A tryptophan sits on a helix of the target, with charged side chains nearby and a partly hydrophobic loop following. The target is the Activator of Hsp90 ATPase homologue 1/2-like C-terminal domain-containing protein from Phycisphaerae, and the design is a 69-residue minibinder. All structures here are predicted, and every binding outcome is computed from them rather than measured.

Target sequence: MVIRDEQGIWTVLRETIAAHPEEIFAALTTEVGLIRWFSVAAQVDLRAGGSIVLGWDRKFKRKLTIGIEEFDAGGNIAWNWPSRGDDRFVRIAWTVQPSVEQGSEVVLRMGPVGSDPESLMAMAEDAESWRWYLCNLRTVFEARVDMRTVRPL

Starting binder: GIIDPKEAIDKYNKITLRYVLKGVIPFLSKEAQKEVLKKLIKKYPNDPSAQKIIGIFDSDVVVEVFKEL

Backbone model:
């Protein structure tokens, strides 16, 4: 889903996962948790103003450093995610709350971006990538499968 | 004519296949999606470049297929 406010255009992605909110939030906020579904390696300084270093290999030869803009142990964390190009950042705000059924509702809000065609195209590609990672987060919890390492069925 | 997504898996390379399936999969029933996903995974069992194609499918279907592994 795409929404617009005074700051610009935002992507909103939702996933319902049959796991307790605290377990899912740990998957977003801990080194062991992030490795389960997202990166190959991670280092976490879990506090507002802290950082997460994501390694795309075990030796951090390819890495991404993201800032923790906001942190609330009640199920909210906001990342300063490096935008493509210079020193630009987008906000990725996660909310993990109990679902009305069973498990948890996970919401990702990413932005703001501009309304020019290039920004909208990049936003669409990024949204597809994040949809995939949200799906992997779900498969890790509900099927005990990491889609990054799928072997023959 | 309209291309059968299971036939598309046999016909197209991974790059073209991603775009073809994006136009078809969301309109399939969950049962039909499940059959297509099983065929896709069988053809590309451990292929990182195929990973994004899996994200086209409904996540209920993806979870169900992987539970059967």
């Amino acid at each position: 889903m795409v929404i617009r406010d005074e700051q610009g255009i935002w992507t909103v992605l939702r996933e319902t996962i049959a796991a307790h909110p605290e377990e899912i939030f740990a998957a977003l906020t801990t080194e062991v948790g992030l490795i389960r579904w997202f990166s190959v390696a991670a280092q976490v300084d879990l506090r507002a103003g802290g950082s997460i270093v994501l390694g795309w290999d075990r030796k951090f030869k390819r890495k991404l450093t993201i800032g923790i803009e906001e942190f609330d142990a009640g199920g909210n964390i906001a990342w300063n995610w490096p935008s493509r190009g210079d020193d630009r950042f987008v906000r990725i705000a996660w909310t993990v709350q109990p679902s009305v059924e069973q498990g948890s509702e996970v919401v990702l809000r990413m932005g703001p971006v501009g309304s020019d065609p290039e920004s909208l195209m990049a936003m669409a590609e990024d949204a597809e990538s994040w949809r995939w990672y949200l799906c992997n987060l779900r498969t890790v919890f509900e099927a005990r499968v990491d889609m990054r390492t799928v072997r023959p069925l | 004519g309209i291309i059968d997504p299971k036939e598309a898996i046999d016909k197209y390379n991974k790059i073209t296949l991603r775009y073809v399936l994006k136009g078809v999969i969301p309109f399939l029933s969950k049962e039909a999606q499940k059959e297509v996903l099983k065929k896709l995974i069988k053809k590309y069992p451990n292929d990182p470049s195929a990973q994004k194609i899996i994200g086209i499918f409904d996540s209920d279907v993806v979870v169900e297929v992987f539970k059967e592994l």

Each candidate mutates the baseline, meaning the best binder so far, and is compared with it.

## Candidate 1: D60A

The complex with D60A is likely far looser than with the baseline. Binder Asp60, on helix 5, forms a salt bridge with target Arg138. Alanine cannot pair with that charge, which may be why the variant has no reliable placement on the target.

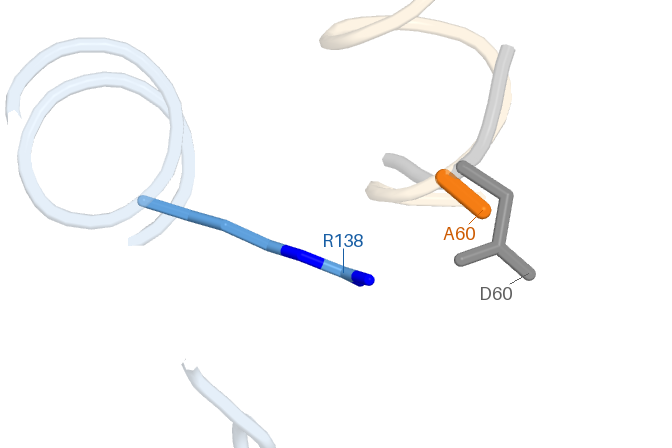
D60A is shown beside target Arg138, with the old side chain gray, the new one orange and the target blue. Dashes in these pictures mark polar contacts in a single prediction; some don't hold up in repeat predictions, and the text doesn't count them.

## Candidate 2: K67M and L69V

The K67M and L69V variant is predicted to perform far worse than the baseline. Binder Lys67, on helix 5, rests against target Ala143, and the binder's terminal Leu69 meets target Leu153. One mutation removes a charge and the other shortens a hydrophobic side chain, but the uncertain model cannot separate their effects.

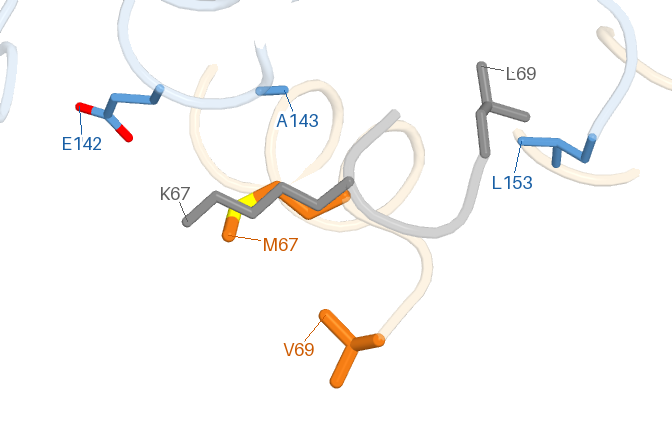
K67M and L69V appear with target Glu142, Ala143 and Leu153.

## Candidate 3: K52L

K52L hurts predicted binding. On helix 4, binder Lys52 hydrogen-bonds to target Ser129, whereas leucine only grazes target Glu128 and Trp132. A nonpolar side chain probably suits this polar, acidic stretch less well.

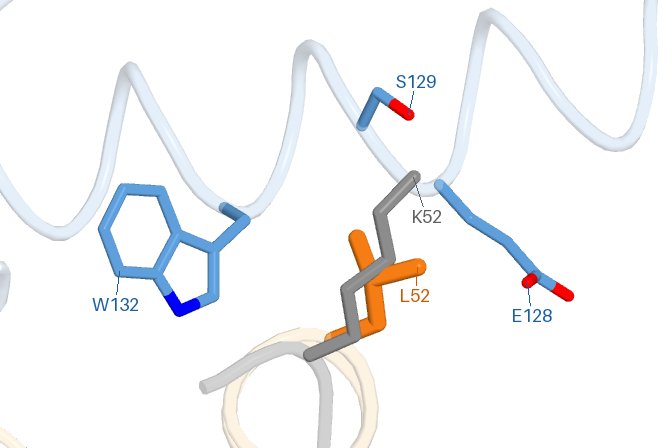
K52L appears with target Glu128, Ser129 and Trp132.

## Candidate 4: I54V

After I54V, the binder is expected to hold the target about as tightly as the baseline does. Both side chains reach from helix 4 to target Met147, so isoleucine's extra carbon seems dispensable. The mutation is not kept.

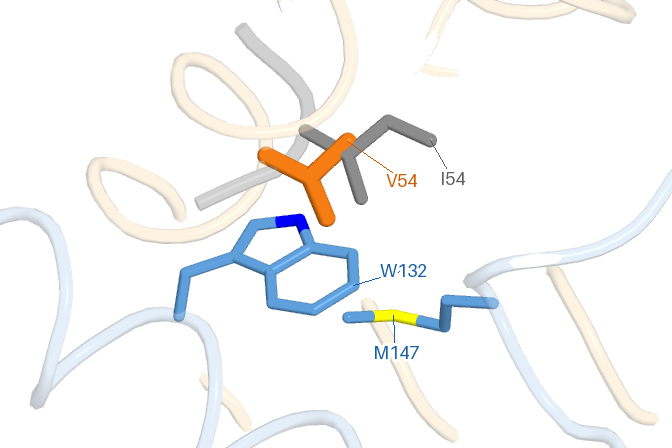
I54V appears with target Trp132 and Met147.

## Candidate 5: G55Q

If G55Q is made, binding is likely to be much poorer. Binder Gly55, on helix 4, lightly brushes target Arg131 and Trp132. Glutamine leaves the binding mode unresolved, perhaps because it is too long for the space between the helices.

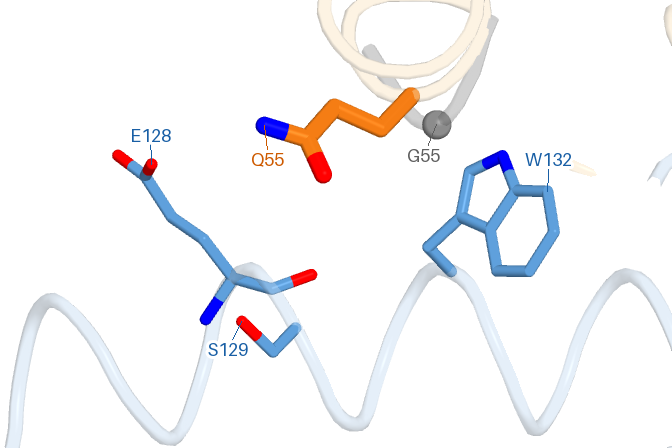
G55Q appears with target Glu128, Ser129 and Trp132.

## Candidate 6: D60Q and K67Y

Predicted binding with D60Q and K67Y worsens sharply. Glutamine removes the charge that pairs with target Arg138, while tyrosine puts a bulky ring where lysine meets target Ala143. No dependable complex emerges, and either mutation could be responsible.

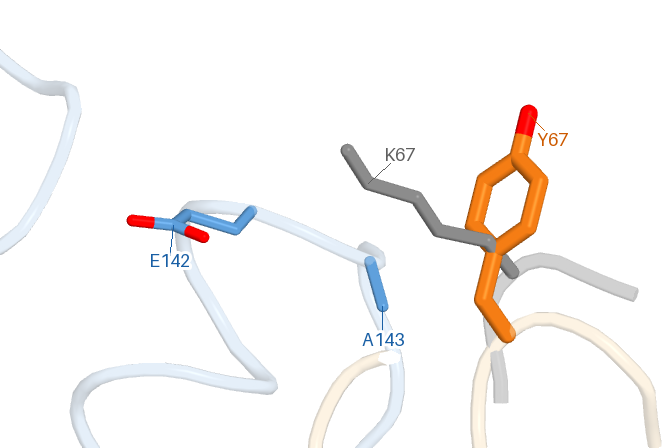
K67Y appears with target Glu142 and Ala143.

## Candidate 7: S59Q

The binder bearing S59Q likely forms a far looser complex than the baseline. Binder Ser59, on helix 5, hydrogen-bonds to target Glu15 and Arg138. Glutamine is also polar, yet the variant cannot be placed with confidence, suggesting that serine's small size matters.

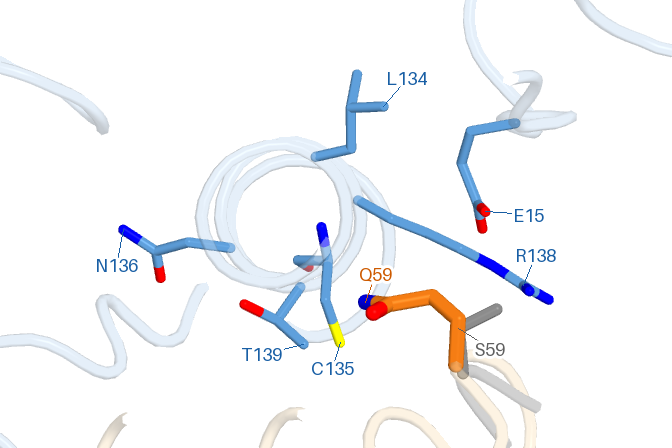
S59Q is overlaid on the earlier pose, with target residues including Glu15, Cys135 and Arg138.

## Candidate 8: P45D and F66G

Against the target, the P45D and F66G variant is expected to fare far worse. Binder Pro45, in a loop, lies against target Pro152, and binder Phe66, on helix 5, nestles among target Val145, Met147 and Val150. The variant's position is uncertain. Losing the aromatic ring is a plausible cause, but the loop mutation may also contribute.

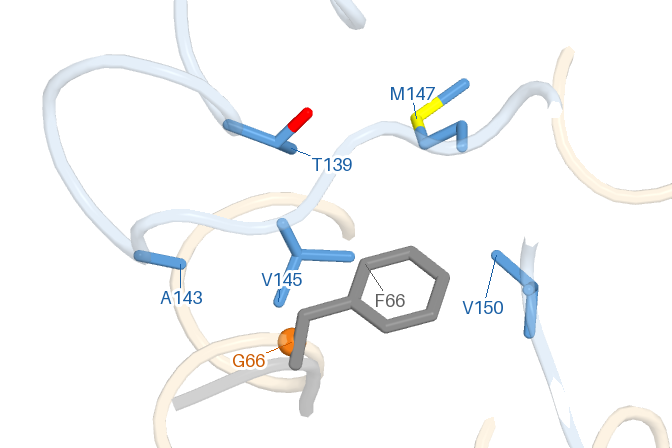
F66G is overlaid on the earlier pose, with target residues including Val145, Met147 and Val150.

## Candidate 9: P45I and K67L

Together, P45I and K67L badly hurt computed binding. The original residues touch target Pro152 and Ala143, respectively, and their hydrophobic replacements yield no convincing arrangement. Proline's rigidity or lysine's charge may be what is missed.

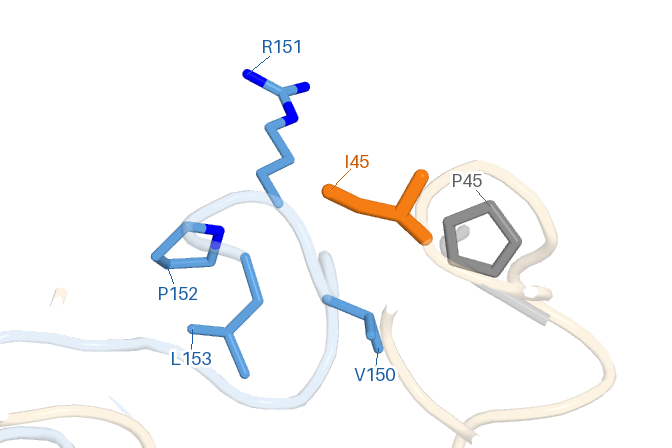
P45I appears with target Val150, Arg151, Pro152 and Leu153.

## Candidate 10: N46D

After N46D, the binder's predicted grip is about the same as the baseline's. Binder Asn46, in a loop, skims target Thr149, Val150 and Arg151. Aspartate adds a salt bridge to that arginine, but the cost of shedding water may offset it. The starting design remains the baseline.

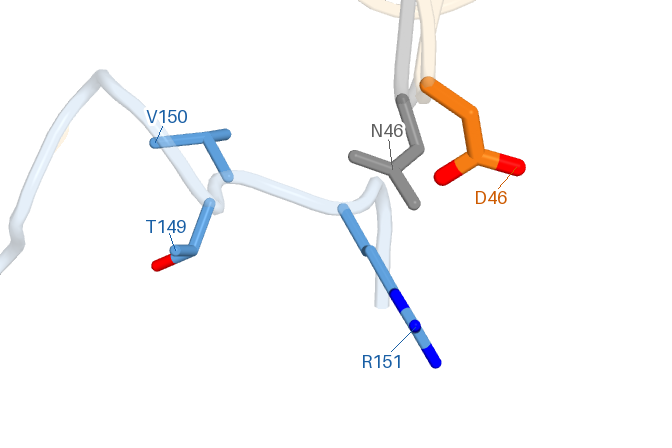
N46D appears with target Thr149, Val150 and Arg151.

## Candidate 11: Q51R and G55A

If Q51R and G55A are made, binding is likely to be better. Binder Gln51, on helix 4, lies against target Trp132 and shares a backbone hydrogen bond with it. Arginine keeps the packing and hydrogen-bonds to target Tyr133 instead. Binder Ala55 settles against target Arg131 and Trp132, suggesting that a methyl group fits where glutamine does not.

Nearby, binder Lys52 gains a salt bridge to target Glu125 and contact with target Glu128, while binder Ile54 shifts from target Met147 to Trp132. Neither mutation can be credited alone, and both enter the baseline.

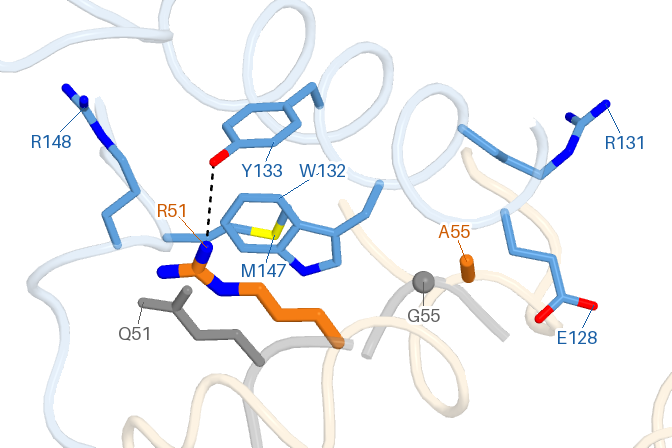
Q51R and G55A appear with target residues including Arg131, Trp132 and Tyr133.

## Candidate 12: I41S and R51A

Modelled binding with I41S and R51A worsens greatly. On helix 3, binder Ser41 still touches target Pro152, as isoleucine does. Binder Ala51 meets target Trp132 and forms a backbone hydrogen bond with it, but loses the bond to target Tyr133. Binder Arg18 and Lys52 also lose their salt bridges to target Glu125. These polar losses may explain the drop, though neither mutation is tested alone.

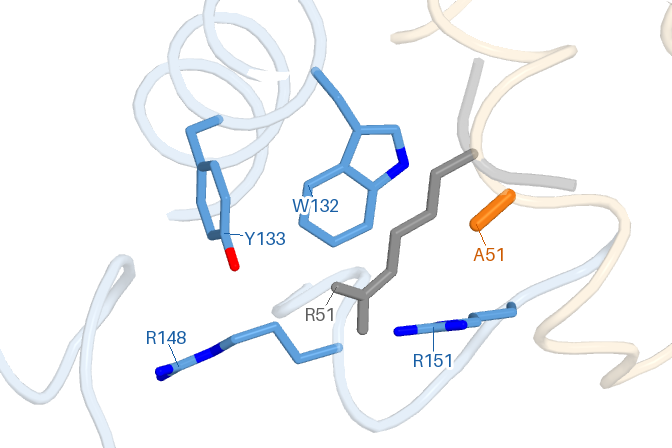
R51A appears with target Trp132, Tyr133, Arg148 and Arg151.

## Candidate 13: L21K and R51I

The complex with L21K and R51I is likely far looser than with the baseline. Binder Leu21, on helix 2, has no consistent target contact, so lysine there might disturb the binder's own fold. Isoleucine at 51 lacks a side-chain group to hydrogen-bond with target Tyr133. The model is too uncertain to confirm either explanation.

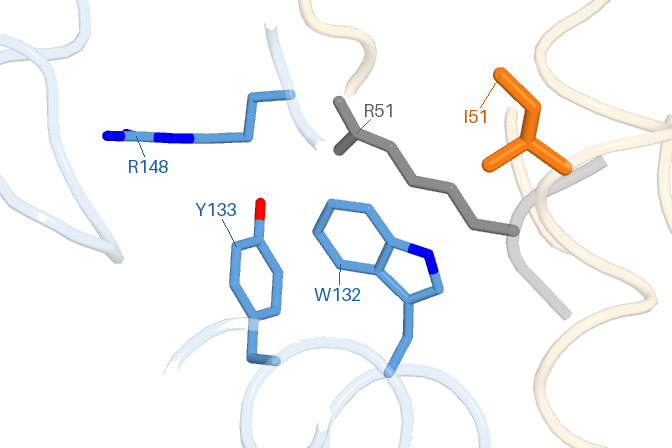
R51I is overlaid on the earlier pose, with target Trp132, Tyr133 and Arg148.

## Candidate 14: N46Y

The N46Y variant is predicted to perform worse than the baseline. Where asparagine only skims the target loop, tyrosine lies across target Thr149, Val150 and Arg151 and hydrogen-bonds to the threonine's backbone. These added contacts do not explain the decline.

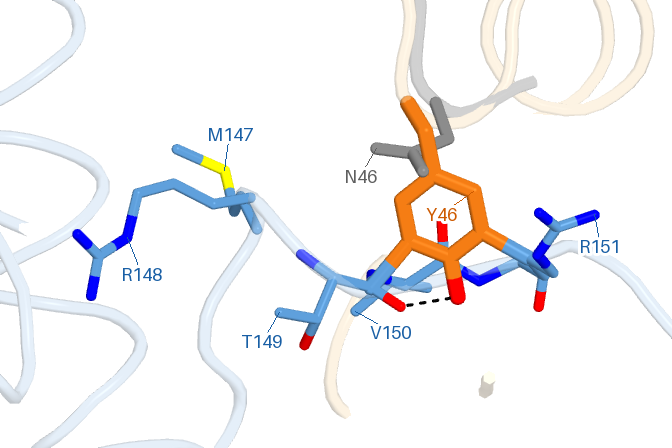
N46Y appears with the target loop from Met147 to Arg151.

## Candidate 15: A50V

A50V helps predicted binding and joins the baseline. Neither alanine nor valine at this helix 4 position steadily touches the target, so the contacts offer no explanation. Better packing within the binder is one possibility.

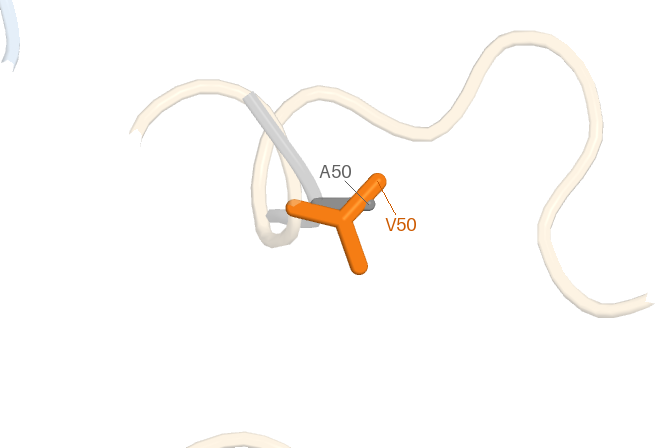
A50V is shown with no target residue near enough to draw.

## Candidate 16: R51L and L69V

After R51L and L69V, the binder is expected to hold on far more loosely. Binder Leu51 stays against target Trp132, but the hydrogen bond to target Tyr133 and the binder's salt bridges to target Glu125 disappear. At the terminus, valine gives up leucine's packing against target Val150 and Pro152 and only grazes target Leu153. Both changes could contribute.

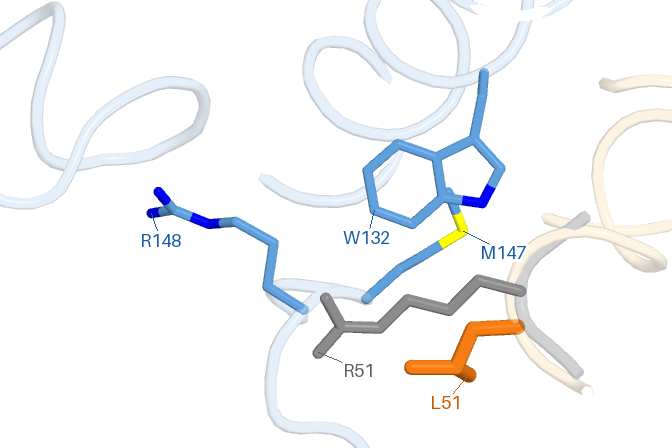
R51L appears with target Trp132, Met147 and Arg148, with the old binder overlaid on the new pose.

## Candidate 17: R18K and R51I

If R18K and R51I are made, binding is likely to be much poorer. Binder Arg18, on helix 2, forms salt bridges with target Glu125 and Glu128, whereas lysine scarcely reaches the latter. Binder Ile51 contacts target Trp132 and Met147 but lacks the bond to target Tyr133, and binder Lys52 loses its hold on the glutamates. Hydrophobic contact apparently cannot replace this polar network, although each mutation's share is unknown.

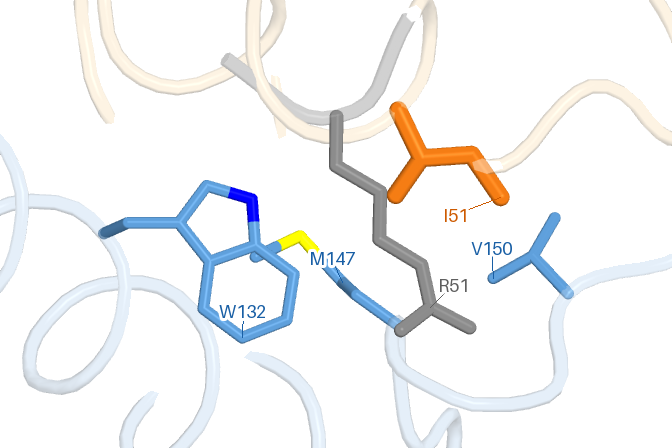
R51I appears with target Trp132, Met147 and Val150, with the old binder overlaid on the new pose.

## Candidate 18: I2K and F27K

Predicted binding with I2K and F27K improves, and both are kept. Binder positions 2, in a loop, and 27, on helix 2, make no lasting target contact before or after. Binder Asn46 now rests against target Thr149, but how the lysines help is unclear. Their added positive charge might act indirectly.

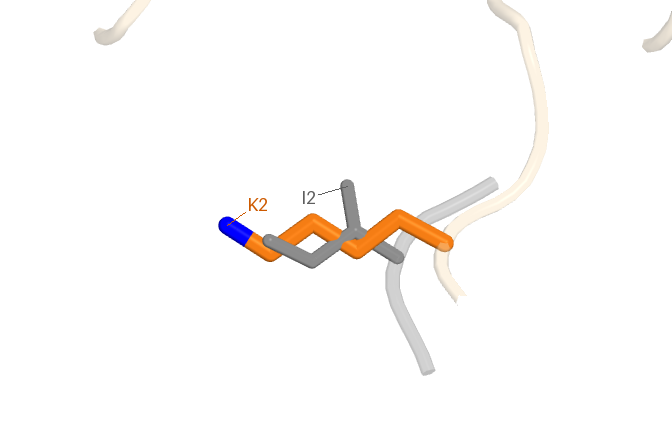
I2K is shown with no target residue near enough to draw.

## What the target wants

The best design carries I2K, F27K, A50V, Q51R and G55A, and is predicted to bind far better than the start, with a confidently modelled interface.

Final binder: GKIDPKEAIDKYNKITLRYVLKGVIPKLSKEAQKEVLKKLIKKYPNDPSVRKIIAIFDSDVVVEVFKEL

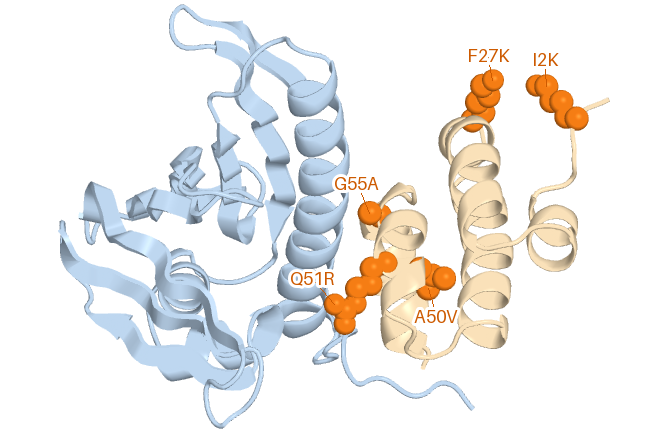
The final complex shows the target in pale blue, the binder in pale orange and the mutated side chains as orange spheres.

The predictions favor surrounding target Trp132 with binder Arg51, an aliphatic residue at 54 and a small alanine at 55, with the arginine also reaching target Tyr133. Next to these, binder Arg18, Lys22 and Lys52 supply positive charge for the patch formed by target Glu125 and Glu128.

On helix 5, they favor a small, polar Ser59 and an acidic Asp60 facing target Arg138. Binder Val62 and Phe66 cover the hydrophobic surface around target Met147, while binder Pro45, Val63, Lys67 and Leu69 add further packing. Away from the interface, valine at 50 and the lysine pair at 2 and 27 are favored for reasons the contacts leave open.

The predictions argue against glutamine at binder positions 55 or 59, loss of the acid at 60, leucine at 52 and tyrosine at 46. Nonpolar replacements for binder Arg51 and changes at 18, 45, 66, 67 and 69 also look risky, though that evidence comes only from paired mutations.